Engineer: The target is a RelE/ParE family toxin from a type II toxin-antitoxin system of Pseudonocardiales: MTYKIEVDPEARDQIRGLPPALLNALGEVMSMLELTPWHGAPFVAANPDGSVRQIVFGHGGTTVVVYMILEHQLRVDVLKVMWVG

The starting binder is a nanobody, numbered sequentially rather than by an antibody scheme: QVQLQESGGGLVQAGGSLRLSCAASGNIPPRNTMGWYRQAPGKEREFVASISYVGTTNYADSVKGRFTISRDNAKNTVYLQMNSLKPEDTAVYYCAVSVVFASMEPGDADYWGQGTQVTVSS

Co-folded model of the target and the binder:
């Protein structure tokens, strides 16, 4: 069973702005979102069961994917890909 | 650089079957999404099917139940089994690869093949 990934327009622009060196790491994140999206950390720590999740990736942990799980639809919406460093 | 080599197109009678193949070669990230688009004369290129590295599939409504997409990750090759072909399936079929996007929206493809003609006669 896998989740279908949709990428919001803002996140698409952010992904296209990433250095090429991050593409493999991002590909691994996308595969995880398809298989086990609930393993990401909660976006709001006070809401640990919330459907908005995040995954840090990249060398030194400088980039984060923020996404929402739509469990009833078996879909994940990627909302943002942000620089945190 | 990256090359996409399509094969398997041709002429077939309505109700028949064809299997398209597309092998990707060159330096591409291995966790990619591969898919097929088609373009009939005078029409815009339309999505047909896609498959992610982990096996997640998407199909256009017009081909669901008749076409099956599959991939061999070790060979970086995608296949499209087309059954119960209809004259309206006549088009040039293009292989496409996206290195980061699991859904294959227009503009998501980073690489395109040159296309292979599929013609379905009545």
């Amino acid at each position: 069973m896998t989740y279908k990934i949709e990428v919001d327009p803002e996140a698409r622009d952010q992904i296209r702005g990433l250095p090429p060196a991050l593409l493999n790491a991002l590909g691994e994140v996308m595969s995880m979102l398809e298989l086990t999206p609930w393993h990401g950390a909660p976006f709001v720590a006070a809401n640990p069961d919330g459907s908005v999740r995040q995954i840090v990736f990249g060398h030194g942990g400088t980039t984060v994917v923020v996404y929402m799980i739509l469990e009833h639809q078996l879909r994940v919406d990627v909302l943002k890909v942000m620089w945190v460093g | 650089q990256v090359q996409l080599q399509e094969s398997g197109g041709g002429l077939v009678q309505a109700g028949g079957s064809l299997r398209l193949s597309c092998a990707a070669s060159g330096n591409i990230p291995p966790r990619n999404t591969m898919g097929w688009y088609r373009q009939a004369p005078g029409k815009e290129r339309e999505f047909v099917a896609s498959i992610s590295y982990v096996g997640t599939t998407n199909y256009a409504d017009s081909v669901k139940g008749r076409f099956t997409i599959s991939r061999d990750n070790a060979k970086n090759t995608v296949y499209l089994q087309m059954n119960s072909l209809k004259p309206e399936d006549t088009a040039v079929y293009y292989c496409a690869v996206s290195v980061v996007f699991a859904s294959m929206e227009p503009g998501d493809a980073d690489y395109w093949g040159q296309g292979t003609q599929v013609t379905v006669s009545s």

Where does it sit?

Analyst: Across the target's helices, including R12, I15, R16, E28 and E34, and a neighbouring strand from K4 to V7. All structures and binding effects here are predictions, not experimental findings. Each trial edits the best design so far, the baseline.

Engineer: What does S103→A/P106→S do to the interaction?

Analyst: It is predicted to tighten it greatly, making this the baseline. In CDR3, position 103 trades a hydrogen bond to target R12 for packing against target K4 and a backbone-to-backbone bond with I5. Binder S106 only grazes target R12. Pairing with the strand may explain the gain, though neither edit is isolated.

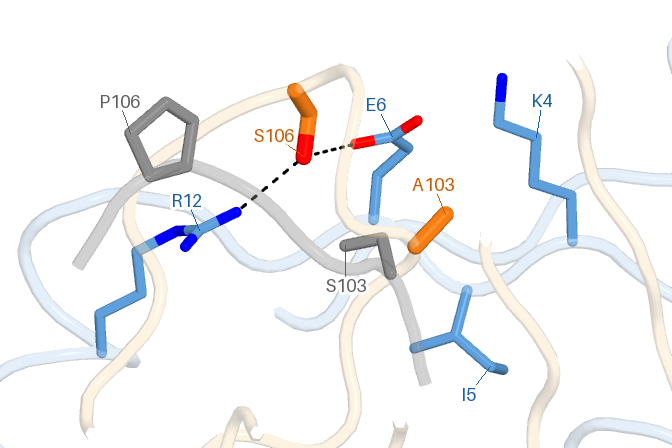
S103→A/P106→S near target K4, I5 and R12, with old side chains gray, new ones orange and target residues blue. Throughout, dashed lines are the polar contacts of just the one model drawn; a bond that most other predictions lack is treated as absent in the text.

Engineer: Does binding rise after R31→N/D108→R?

Analyst: No, predicted binding falls sharply. Binder R31 normally lies against target G27 and E28 and hydrogen-bonds to S31, while binder D108 skims target R12 and R16. The variant has no reliable pose, so lost contacts and repulsion between arginines are only guesses.

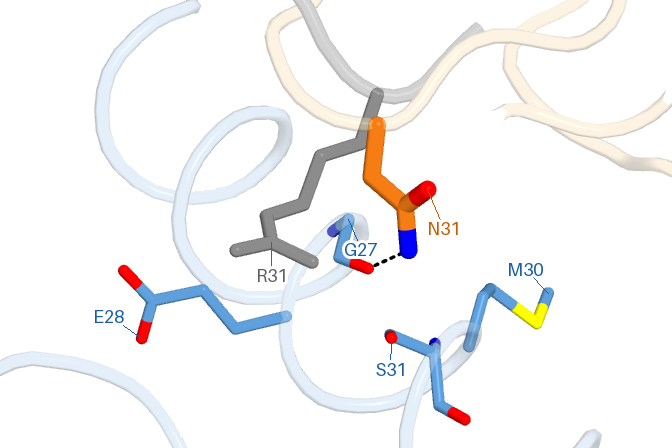
R31→N beside target G27, E28 and S31.

Engineer: After V54→R/V100→I, how well does it bind?

Analyst: Far less well, the predictions suggest. In the baseline, V54 rests on target S31 and E34, and binder V100 on target R12, I15 and R16. Larger side chains may crowd these spots, but the variant cannot be placed with confidence.

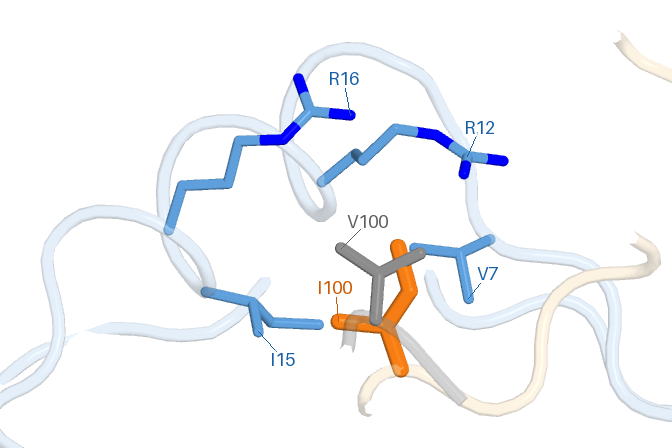
V100→I among target V7, R12, I15 and R16.

Engineer: What would you expect from T33→P/Y53→R?

Analyst: Expect much stronger binding, so both edits join the baseline. Where tyrosine only brushes target S31, arginine forms a salt bridge with target E28 and hydrogen bonds with G27, S31 and E34. Binder R31 also switches to a salt bridge with target E28. Positive charge probably suits this acidic patch. Position 33 makes no lasting contact either way, though proline could shape CDR1.

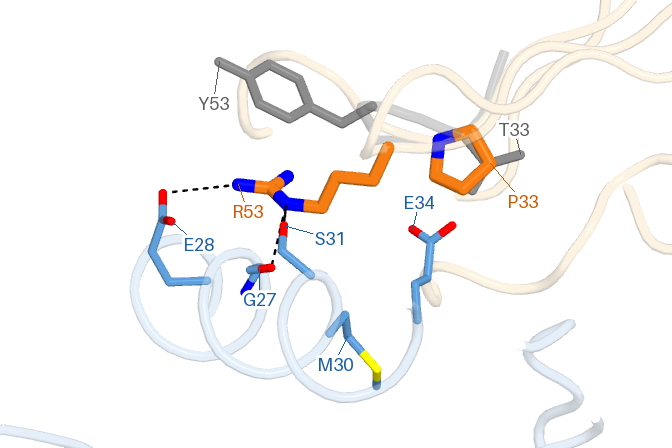
T33→P/Y53→R with target G27, E28, S31 and E34.

Engineer: Does R31→N/R53→D weaken or strengthen binding?

Analyst: It weakens modelled binding greatly. Both salt bridges to target E28 disappear. The asparagine bonds to target G27's backbone, but the aspartate hardly reaches target S31 and brings negative charge to an acidic surface, a likely mismatch.

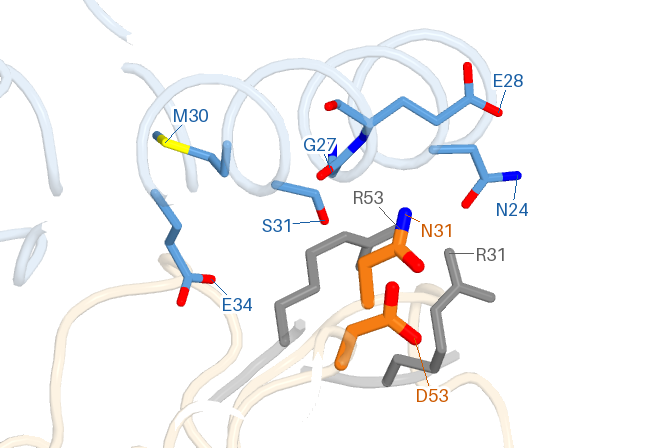
R31→N/R53→D near target G27, E28 and S31.

Engineer: Does P29→N/V54→S affect binding?

Analyst: It seems to: computed binding weakens severely. Baseline P29 leans on target L23, and binder V54 on target S31, E34 and L35. Polar replacements may sacrifice that packing, though no dependable pose emerges to confirm it.

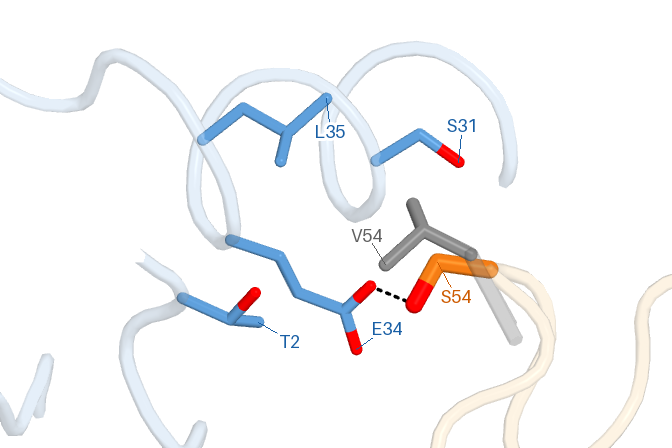
V54→S beside target S31, E34 and L35.

Engineer: What does R53→Y/V100→I do to the interaction?

Analyst: It is predicted to loosen it greatly. Restoring tyrosine removes the arginine's hydrogen bonds, and both salt bridges to target E28 go. Isoleucine keeps target R12, I15 and R16 but loses V7. The lost polar network looks the likelier cause.

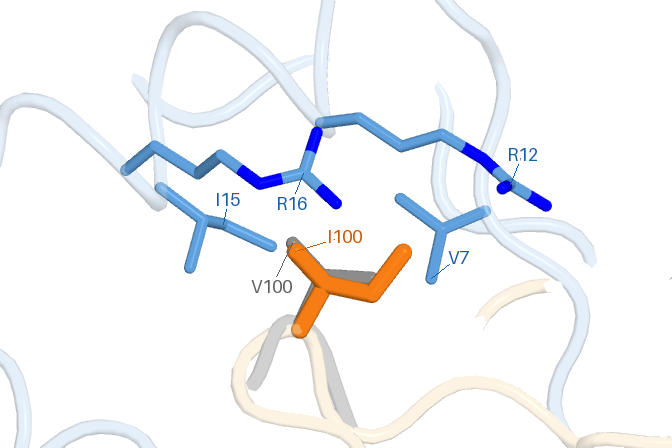
V100→I with target V7, R12, I15 and R16.

Engineer: Does binding rise after S52→N/A102→I?

Analyst: No, computed binding falls steeply. Position 52 loses its hydrogen bond to target E34, as do the backbones of binder R53 and V54. Isoleucine adds target R12 to alanine's contact with V7, apparently without offsetting the disturbance in CDR2.

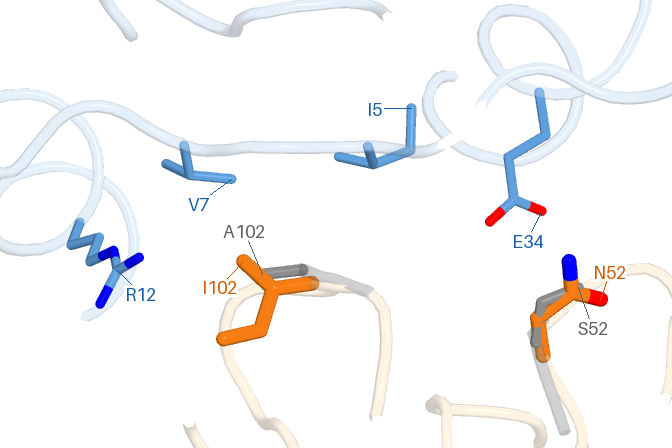
S52→N/A102→I with target V7, R12 and E34.

Engineer: After R31→H/V100→Y, how well does it bind?

Analyst: Much less well, by prediction. Histidine drops the salt bridge to target E28. Tyrosine hydrogen-bonds to target R16 but loses V7, and binder D110 loses its salt bridge to that same arginine. One new hydrogen bond probably cannot replace two charge pairs.

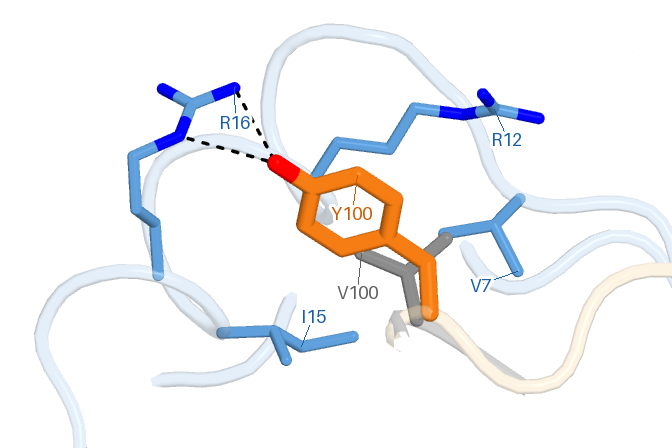
V100→Y among target V7, R12, I15 and R16.

Engineer: What would you expect from N27→Q/P29→L?

Analyst: Expect roughly unchanged binding, so the baseline stays. Leucine keeps proline's contact with target L23 and adds N24. Position 27 loses a faint touch on target P20, and binder F101 leaves target I15. These small shifts may cancel.

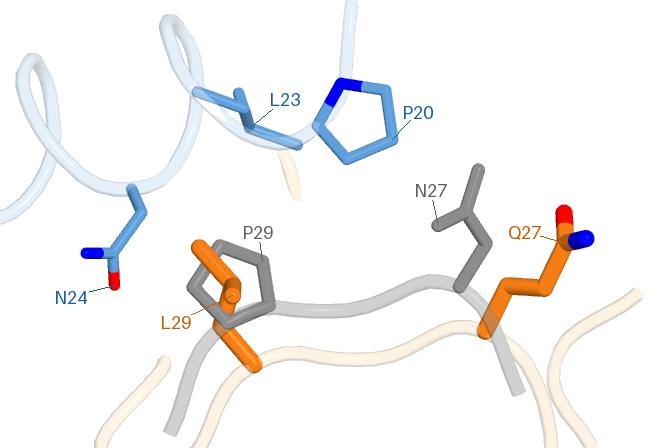
N27→Q/P29→L near target P20, L23 and N24.

Engineer: Does P29→Q/E105→D weaken or strengthen binding?

Analyst: It strengthens predicted binding, and this becomes the baseline. Glutamine covers target N24 as well as L23. Position 105 turns packing against target K4 into a salt bridge, despite acidic target E6 nearby. Since leucine at 29 makes similar contacts without a gain, the bridge may matter more, but neither edit appears alone.

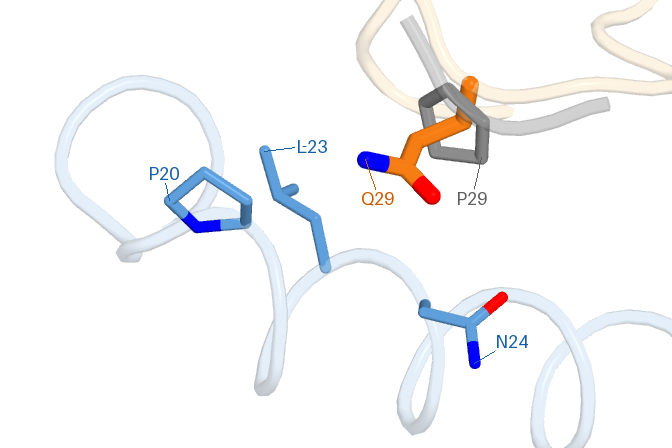
P29→Q beside target P20, L23 and N24.

Engineer: Does T56→L/F101→V affect binding?

Analyst: It seems to: modelled binding weakens drastically. Baseline T56 hydrogen-bonds to target T2, while binder F101 spans target I15, L26, G27 and M30. Leucine lacks the hydroxyl and valine the ring's reach, plausible costs, although the resulting pose is uncertain.

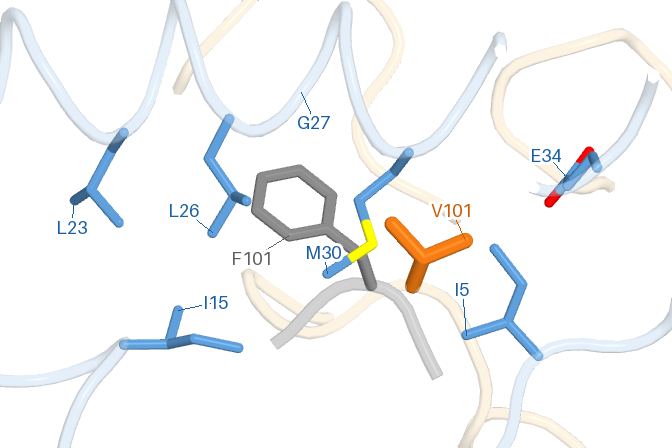
F101→V among target I15, L26, G27 and M30.

Engineer: What does F101→L/D110→N do to the interaction?

Analyst: It loosens the modelled interaction greatly. Leucine retains target L26 and M30 but misses I15 and G27, and neutral asparagine gives up the salt bridge to target R16. Either loss could be responsible.

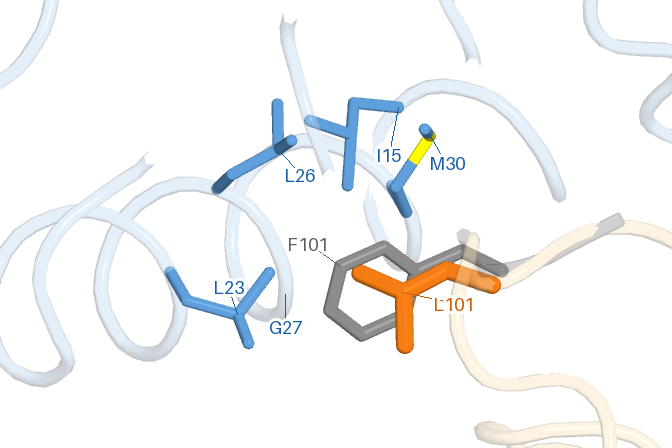
F101→L with target I15, L26, G27 and M30.

Engineer: Does binding rise after S52→G/F101→W?

Analyst: No, predicted binding falls sharply. Tryptophan bonds to target L23's backbone but loses I15. Binder positions 52, 53 and 54 all lose their hydrogen bonds to target E34, as with asparagine at 52, suggesting that serine helps seat CDR2.

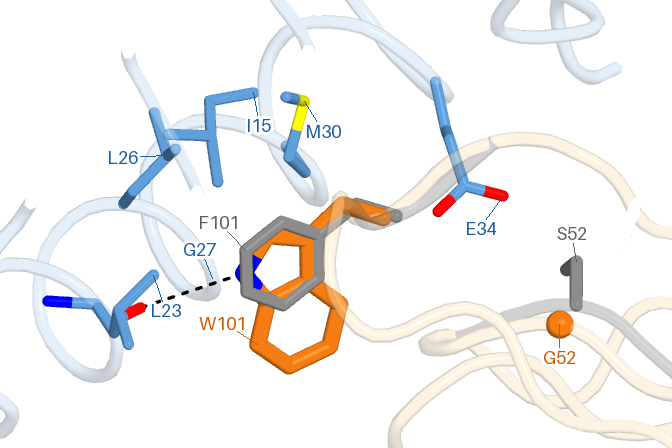
S52→G/F101→W with target I15, L23, M30 and E34.

Engineer: After F101→S/D105→Y, how well does it bind?

Analyst: Probably far less well, and the predicted pose changes. Serine keeps only target G27 from the ring's packing and adds a backbone bond with N24. Tyrosine abandons target K4 for I5, V7, M30 and E34. Removing a hydrophobic anchor and a salt bridge may let the binder shift.

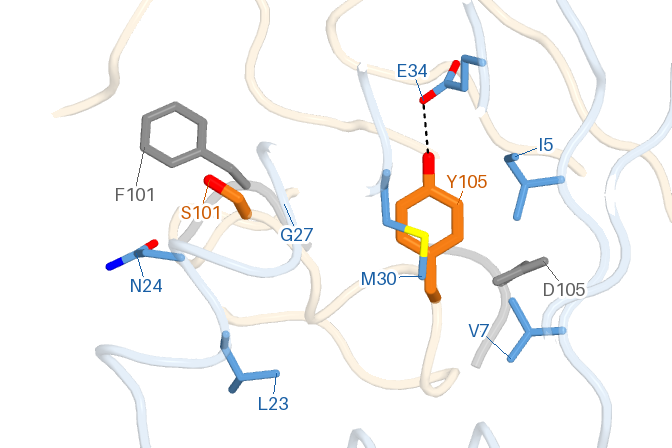
F101→S/D105→Y near target I5, N24, M30 and E34, with the old binder laid onto the new pose.

Engineer: What would you expect from D105→M/S106→D?

Analyst: Expect much weaker binding. Methionine touches target K4 but cannot pair with its charge. Position 106, previously just grazing target E6, now puts negative charge beside it, as does binder D108. Repulsion probably replaces attraction.

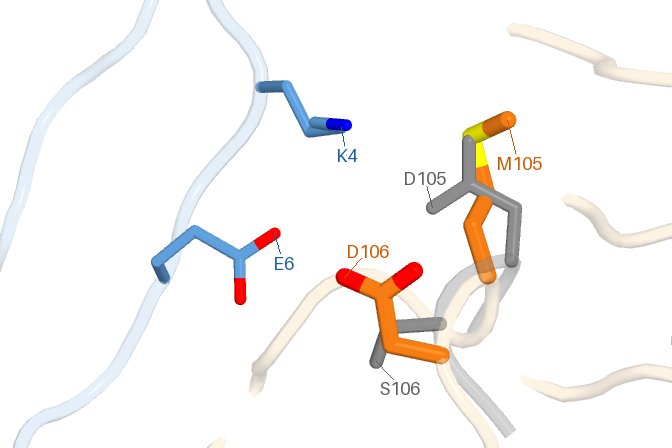
D105→M/S106→D beside target K4 and E6.

Engineer: Does R53→L/D108→F weaken or strengthen binding?

Analyst: It weakens computed binding. Leucine rests on target M30 and S31, and phenylalanine makes fuller contact with target R12, but both salt bridges to target E28 vanish. Added packing seems a poor substitute for the arginine's network.

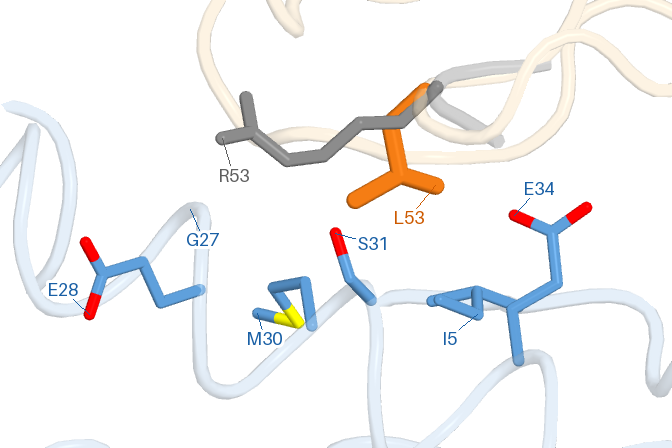
R53→L near target E28, M30, S31 and E34.

Engineer: Does F101→W/S106→H affect binding?

Analyst: It seems to: predicted binding weakens. Tryptophan keeps target L26, G27 and M30 but again loses I15, while position 106 swaps a faint contact with target E6 for one with K4. The larger ring may fit less neatly, though the contacts explain little.

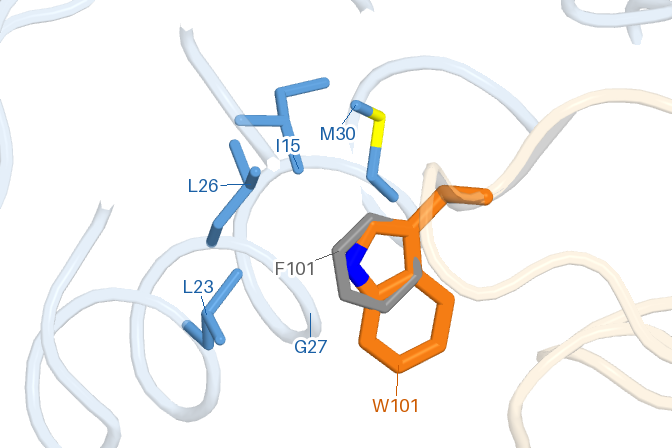
F101→W among target I15, L26, G27 and M30.

Engineer: Which design is best overall?

Analyst: The one carrying P29→Q/T33→P/Y53→R/S103→A/E105→D/P106→S. It has a confidently modelled interface and is predicted to bind far better than the start: QVQLQESGGGLVQAGGSLRLSCAASGNIQPRNPMGWYRQAPGKEREFVASISRVGTTNYADSVKGRFTISRDNAKNTVYLQMNSLKPEDTAVYYCAVSVVFAAMDSGDADYWGQGTQVTVSS

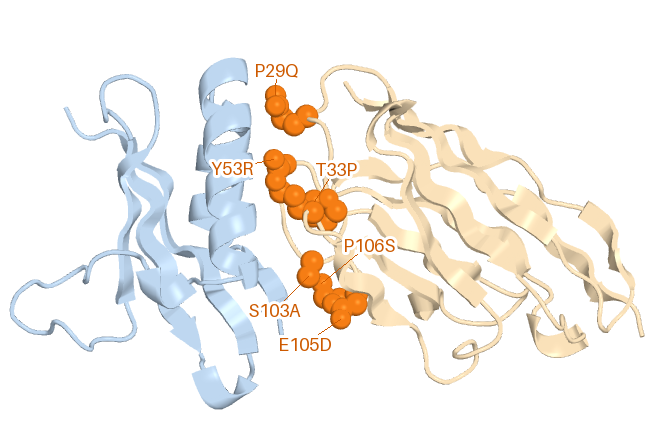
The final complex, with the target pale blue, the binder pale orange and side chains changed from the start as orange spheres.

Engineer: What does this target want from a binder?

Analyst: The predictions favor arginines at binder positions 31 and 53 facing target E28, with serine at 52 and valine at 54 against target E34. In CDR3, they favor compact V100 against target R12, I15 and R16, and binder F101 across target I15, L26 and M30. Alanines at 102 and 103 lie along the target's strand, and aspartates at 105 and 110 pair with target K4 and R16. Binder position 29 looks more tolerant.

They disfavor removing those salt bridges, enlarging binder position 100, resizing the ring at 101, or adding negative charge near target E6 or E28. Because the edits come in pairs, each single-position preference remains an inference.